Q: The target is a DUF3006 domain-containing protein from Gemmiger: MLCSVDRITPRTVYLEDEEGRTLTVAPDQLAPGVAEGDLVRQESDNLWHTDPAATEARRARIRARLDRLNRKEP

The starting nanobody, numbered sequentially, is: EVQLVESGGGLVQAGGSLRLSCVASGITISGYSMAWYRQPPGNERDWVATIKDGTTNYADSVKGRFTVSRDNAKNTLYLQMNSLEPEDTATYYCWDYQYRIWGQGTLVTVSS

Here is the predicted structure of the unmutated complex.
């Protein structure tokens, strides 16, 4: 299941699933290197890990949208 | 203001032992989940061991050789490494899951 990381606090991590529902997990269920805005999957170690391809694909779509909005006219 | 500082790394012969320390400041480590990770030269950081509420877990490659512990009075996390192998050569990092910070690392080199 692919989730986005909405917020990380010292006590609670807030994830959003594909249906827009919020899940809460303990900070020690979130692998090192995971940041807010990452897309994450729970792996066989029971930790949530960043899916780097999915995360970069989402970031690339956002960059392309912003570049299109900011493009100068000839 | 939260800091983790590792120490105890060095050069050791295969079969030898080292004890690493991670001194925490700005937080009390008792009752929180902390971990050791290692980064072999040219590779990603790999999980080594975790301690949570007195429970310890280890990567398969180090089970029976490494022991993680903590001294709450000294606010220090330890990694006792025995029967070291050349494959254990790496920079070892302390990690705090609550504040999600790394220490600066301590280099362990195991020579054959």
């Amino acid at each position: 299941m692919l989730c986005s990381v909405d917020r990380i606090t010292p006590r609670t991590v807030y994830l959003e699933d594909e249906e827009g529902r919020t899940l809460t997990v303990a900070p020690d269920q979130l692998a090192p290197g995971v940041a807010e805005g990452d897309l994450v999957r729970q792996e066989s170690d029971n930790l949530w890990h960043t899916d780097p391809a999915a995360t970069e694909a989402r970031r690339a779509r956002i960059r392309a949208r912003l570049d299109r909005l900011n493009r100068k006219e000839p | 203001e939260v800091q983790l500082v590792e120490s105890g790394g060095g050069l050791v012969q295969a079969g030898g032992s080292l004890r690493l320390s991670c001194v925490a400041s700005g937080i009390t480590i008792s009752g929180y989940s902390m971990a050791w990770y290692r980064q072999p030269p040219g590779n990603e950081r790999d999980w080594v061991a975790t301690i949570k509420d007195g429970t310890t877990n280890y990567a398969d490659s180090v089970k029976g050789r490494f022991t993680v512990s903590r001294d709450n009075a000294k606010n220090t996390l330890y990694l006792q490494m025995n029967s070291l192998e050349p494959e254990d050569t790496a920079t070892y990092y302390c990690w705090d899951y609550q504040y999600r910070i790394w220490g600066q690392g301590t280099l362990v080199t195991v020579s054959s």

A: All structures and outcomes here are computed predictions, untested by experiment.

Q: Would S33N/Y97V be a predicted gain or loss for binding?

A: A large loss. The binder's S33, in CDR1, hydrogen-bonds to target D28, while its Y97, in CDR3, rests against target D28 and P32. The variant has no reliable pose, so its contacts are unknown. Valine may be too short to replace the ring, though either edit could be responsible.

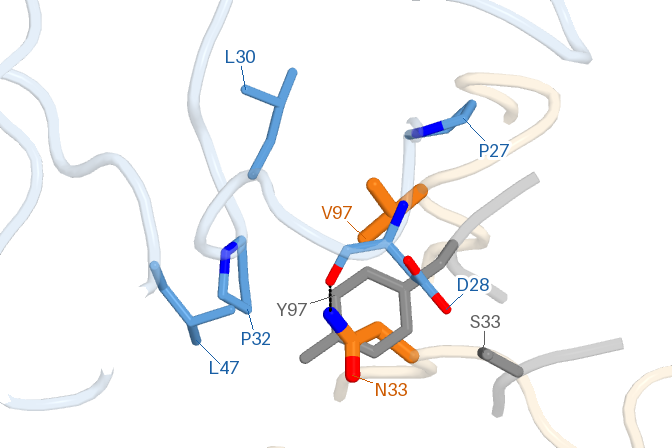
Y97V/S33N near target P27, D28 and P32, with old side chains gray, new ones orange and target residues blue. Each close-up shows one of several predicted models, with close polar atoms joined by dashes; the text goes by what most predictions agree on, which may be fewer bonds.

Q: Pick the word for the predicted binding of K52N/Y97H: stronger or weaker?

A: Much weaker, with no dependable pose. The binder's K52, in CDR2, forms a salt bridge with target D28, which neutral asparagine cannot do. Histidine also offers a smaller, more polar ring to target P32.

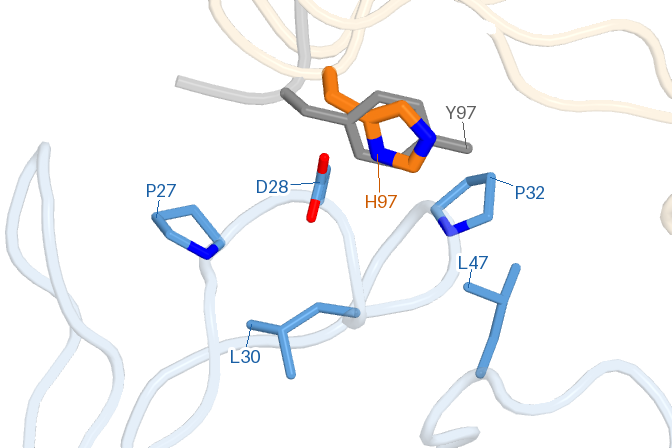
Y97H near target P27, D28 and P32.

Q: Sort Y97F/Q98N by prediction: stronger binder, weaker binder, or no change.

A: Stronger binder, and it becomes the incumbent. F97 keeps tyrosine's contacts with target D28 and P32 and also touches P27, so the hydroxyl seems dispensable. Next door in CDR3, Q98 only leaned on target P10; the shorter N98 also hydrogen-bonds to its backbone. Either edit could supply the gain.

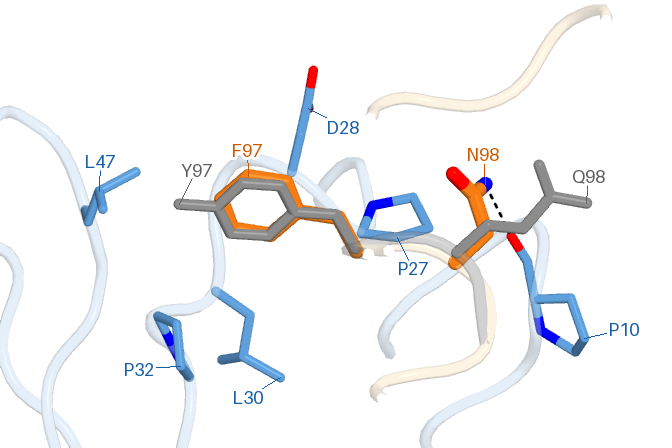
Y97F/Q98N near target P10, P27, D28 and P32.

Q: Does S33R/N98Q represent a predicted improvement?

A: No, a large regression, with no convincing placement. Glutamine at binder position 98 was tolerated at the start, so suspicion falls mainly on arginine. Its charge suits target D28, but it may be too long for serine's place.

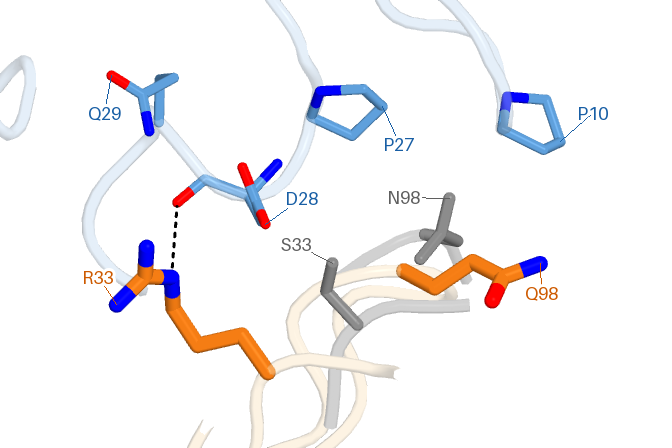
S33R/N98Q near target P10, P27 and D28.

Q: Tell me if N98H/R100K compromises predicted binding.

A: Yes, severely, and the pose becomes uncertain. The binder's R100, in CDR3, hydrogen-bonds to the backbone of target P27, L30 and A31. Lysine keeps the charge but lacks the broad guanidinium group that can reach several carbonyls at once. Histidine may also forfeit N98's bond to target P10.

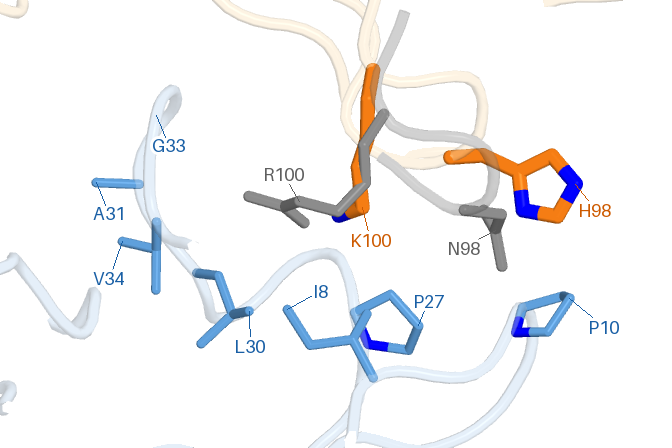
R100K/N98H near target P10, P27, L30 and A31.

Q: Does predicted binding survive S33R/N98S intact?

A: No, it weakens greatly, without a settled pose. Arginine again replaces the small hydroxyl beside target D28, strengthening the suspicion of crowding. Still, serine may be too short to reach target P10 as N98 does.

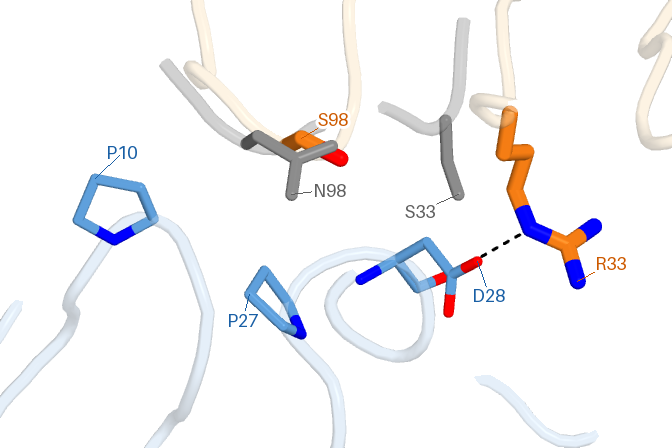
N98S/S33R near target P10, P27 and D28.

Q: Would W95M/R100W be a gain or a loss in the predictions?

A: A large loss, leaving no trustworthy pose. The binder's W95, in CDR3, lies against target P32, and methionine gives up the flat aromatic face that suits proline. Tryptophan at 100 is unlikely to reproduce arginine's backbone hydrogen bonds.

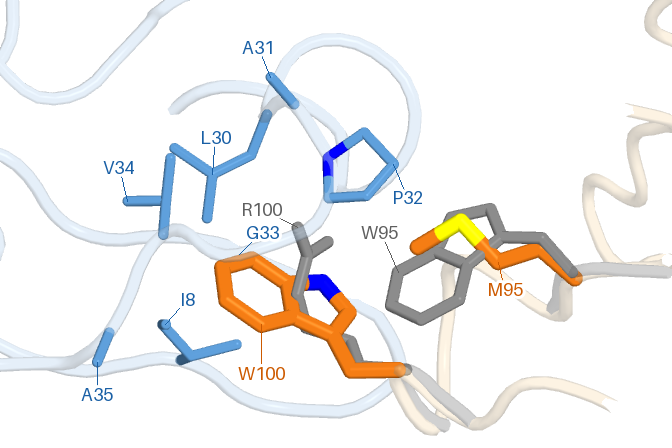
R100W/W95M laid onto the incumbent's pose, near target L30, A31 and P32.

Q: Is Y32A/Y99W predicted to bind more strongly or more weakly?

A: Neither; about equal, so the incumbent stays. The binder's Y32, in CDR1, only grazes target R11, and alanine makes no lasting contact. In CDR3, W99 sits against target P10 as tyrosine did, although F97 loses touch with target P32. Position 99 apparently accepts a larger ring.

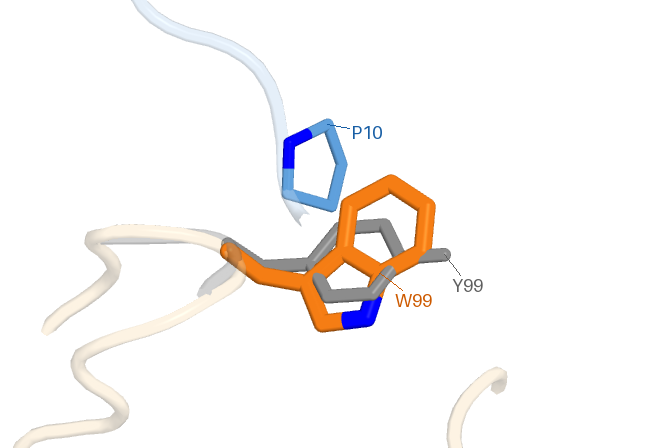
Y99W beside target P10.

Q: Which predicted bin takes S33W/F97L: stronger, weaker, or no change?

A: Weaker, by far, and no clear pose emerges. Tryptophan puts considerable bulk where serine bonded to target D28. Leucine stays hydrophobic but lacks the ring that F97 lays against target P32. Either could disrupt this patch.

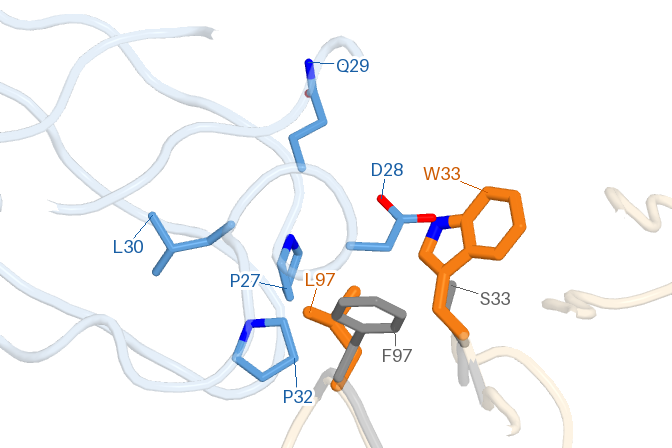
F97L/S33W laid onto the incumbent's pose, near target P27, D28 and P32.

Q: Is W95M/N98I expected to improve binding?

A: No, it is a large regression, with the placement unresolved. Methionine again removes an aromatic partner of target P32, and isoleucine's side chain cannot hydrogen-bond to target P10. Their separate costs are unknown.

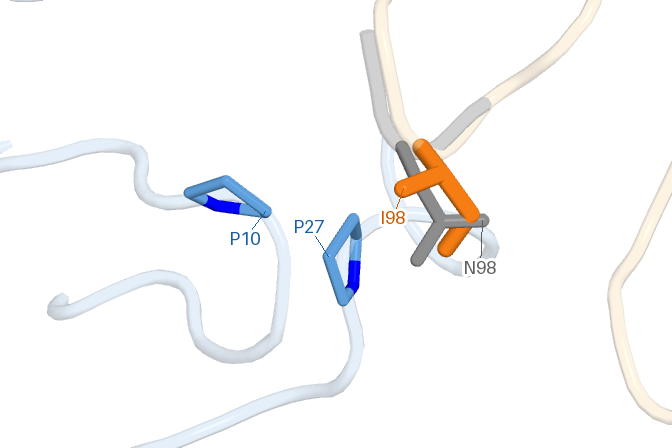
N98I near target P10 and P27.

Q: Tell me whether S33T/T55E compromises binding in the predictions.

A: It doesn't; it strengthens it greatly, and this step gives the new incumbent. T33 keeps serine's hydrogen bond and packing with target D28. Binder position 55, in CDR2, makes no stable target contact as threonine or glutamate. Threonine's methyl might steady the hydroxyl at 33, but the contacts don't explain the gain or show which edit supplies it.

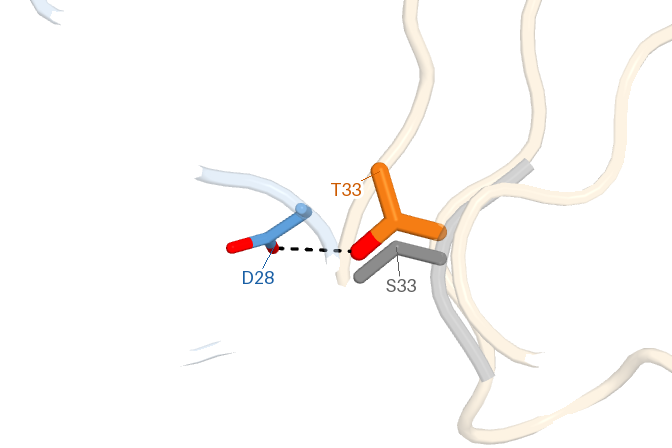
S33T beside target D28.

Q: Is binding expected to survive T33S/N98R intact?

A: No, it weakens. Serine still bonds to target D28. R98 touches target P10 but lacks asparagine's bond to its backbone, and F97 loses contact with target P32. Those losses plausibly matter, though giving up threonine may contribute too.

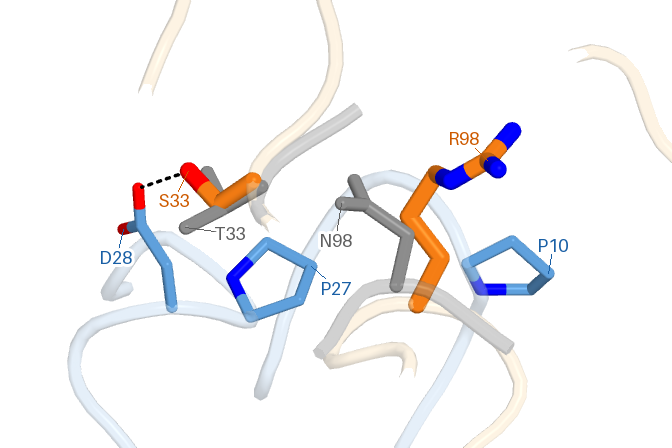
N98R/T33S near target P10, P27 and D28.

Q: Would K52L/F97W be a computed gain or loss?

A: A large loss, with no reliable pose. Leucine cannot form K52's salt bridge to target D28. Tryptophan remains aromatic but may be too large for F97's place against target D28 and P32.

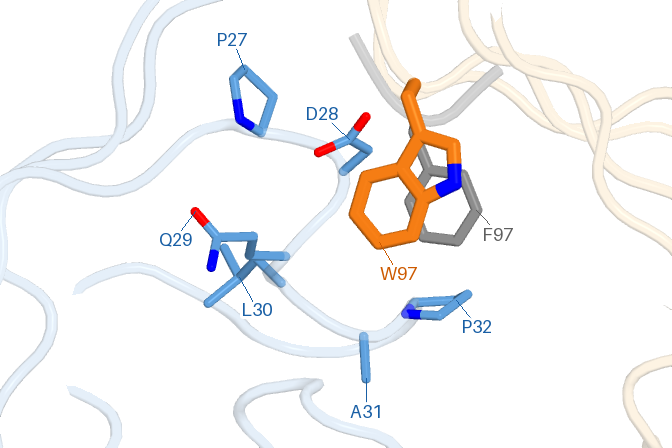
F97W laid onto the incumbent's pose, near target D28, L30 and P32.

Q: Stronger or weaker predicted binding for Y99F/R100K?

A: Much weaker, and the placement is doubtful. Phenylalanine retains a ring for target P10, so lysine is the likelier cause. As before, positive charge alone seems a poor substitute for R100's bonds to the target backbone.

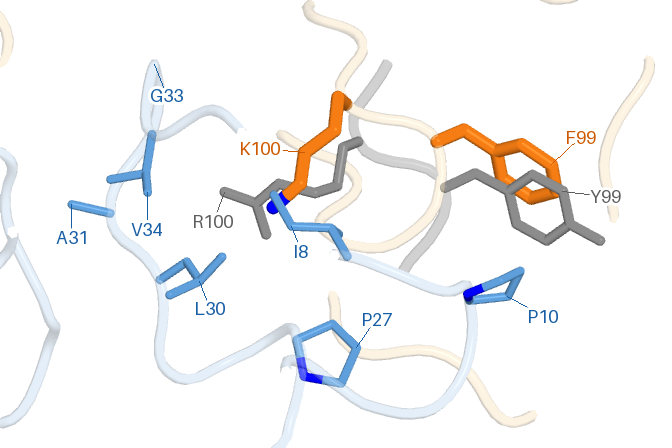
R100K/Y99F near target P10, P27, L30 and A31.

Q: Sort Y99W/R100I: predicted stronger, weaker, or unchanged?

A: Far weaker, without a credible pose. W99 was tolerated in an earlier step, which points toward isoleucine. It might pack against target L30, as R100 does, but its side chain offers no hydrogen bonds.

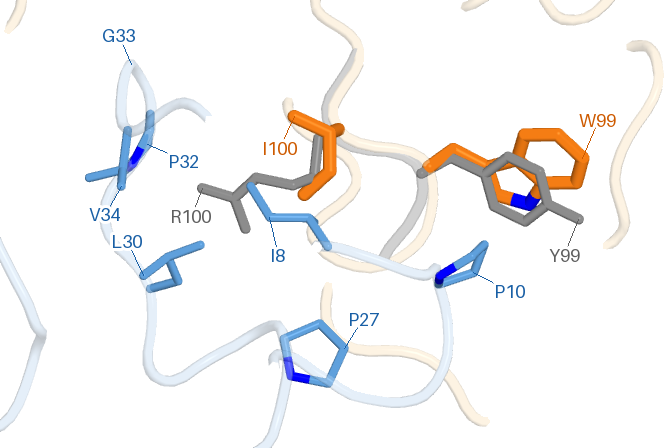
R100I/Y99W laid onto the incumbent's pose, near target P10, P27 and L30.

Q: Does K52S/R100G improve modelled binding?

A: No, it regresses sharply and finds no firm pose. Serine gives up the salt bridge to target D28, and glycine removes the side chain that holds the backbone of target P27, L30 and A31.

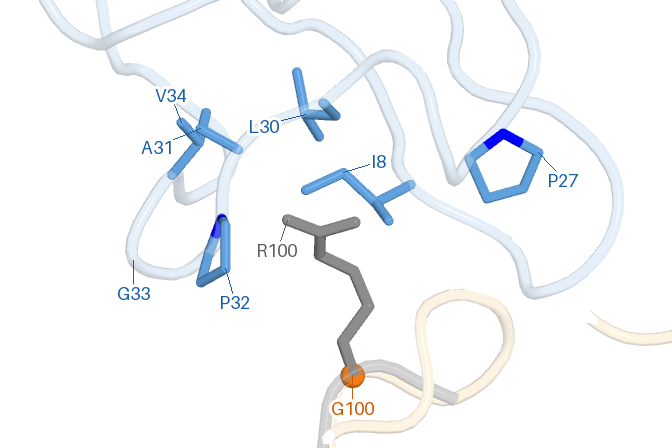
R100G laid onto the incumbent's pose, near target P27, L30 and A31.

Q: Tell me if F97L/Y99D compromises expected binding.

A: Yes, badly, and no pose is dependable. The binder loses aromatic rings facing target P32 and P10. Aspartate also puts a short, charged side chain where ring-on-proline packing seems preferred.

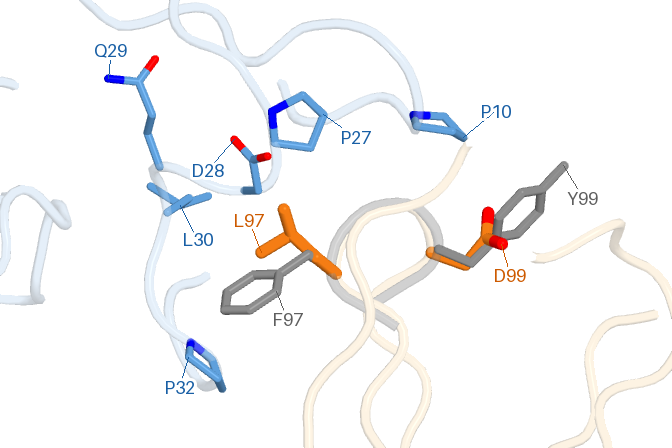
F97L/Y99D laid onto the incumbent's pose, near target P10, D28 and P32.

Q: Which design is best overall?

A: The one carrying S33T/T55E/Y97F/Q98N. It is predicted to bind far better than the start, with moderate confidence in its interface.

Its sequence is: EVQLVESGGGLVQAGGSLRLSCVASGITISGYTMAWYRQPPGNERDWVATIKDGETNYADSVKGRFTVSRDNAKNTLYLQMNSLEPEDTATYYCWDFNYRIWGQGTLVTVSS

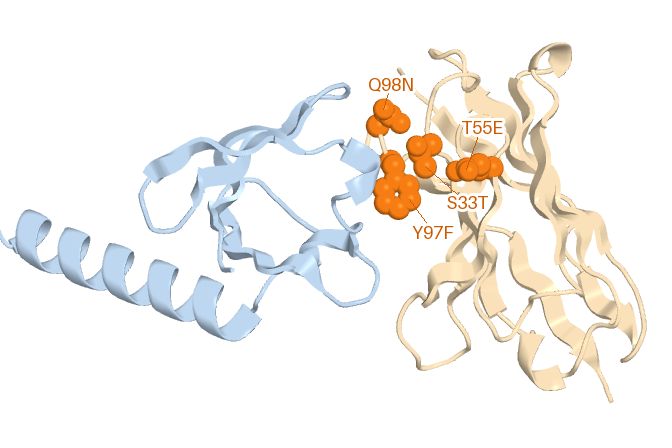
The final complex, with the target pale blue, the binder pale orange and the changed side chains as orange spheres.

Q: What does this target want from a binder?

A: The predictions favor a small hydroxyl side chain at binder position 33 and lysine at 52, both engaging helical D28 on the target. Target P32, in a loop, takes aromatic packing from CDR3 residues W95 and F97 and framework residues Y37 and W102. At target P10, the favored pairing is N98, bonding to the backbone, and a ring at 99, either tyrosine or tryptophan. R100 holds the backbone of target P27, L30 and A31. The best design has T33 and E55, though their separate contributions are unknown.

The predictions argue against replacing R100, even with lysine, removing K52's charge, enlarging position 33 beyond threonine, losing the ring at 95, or straying from phenylalanine or tyrosine at 97. Because every step pairs two edits, these individual preferences remain inferences.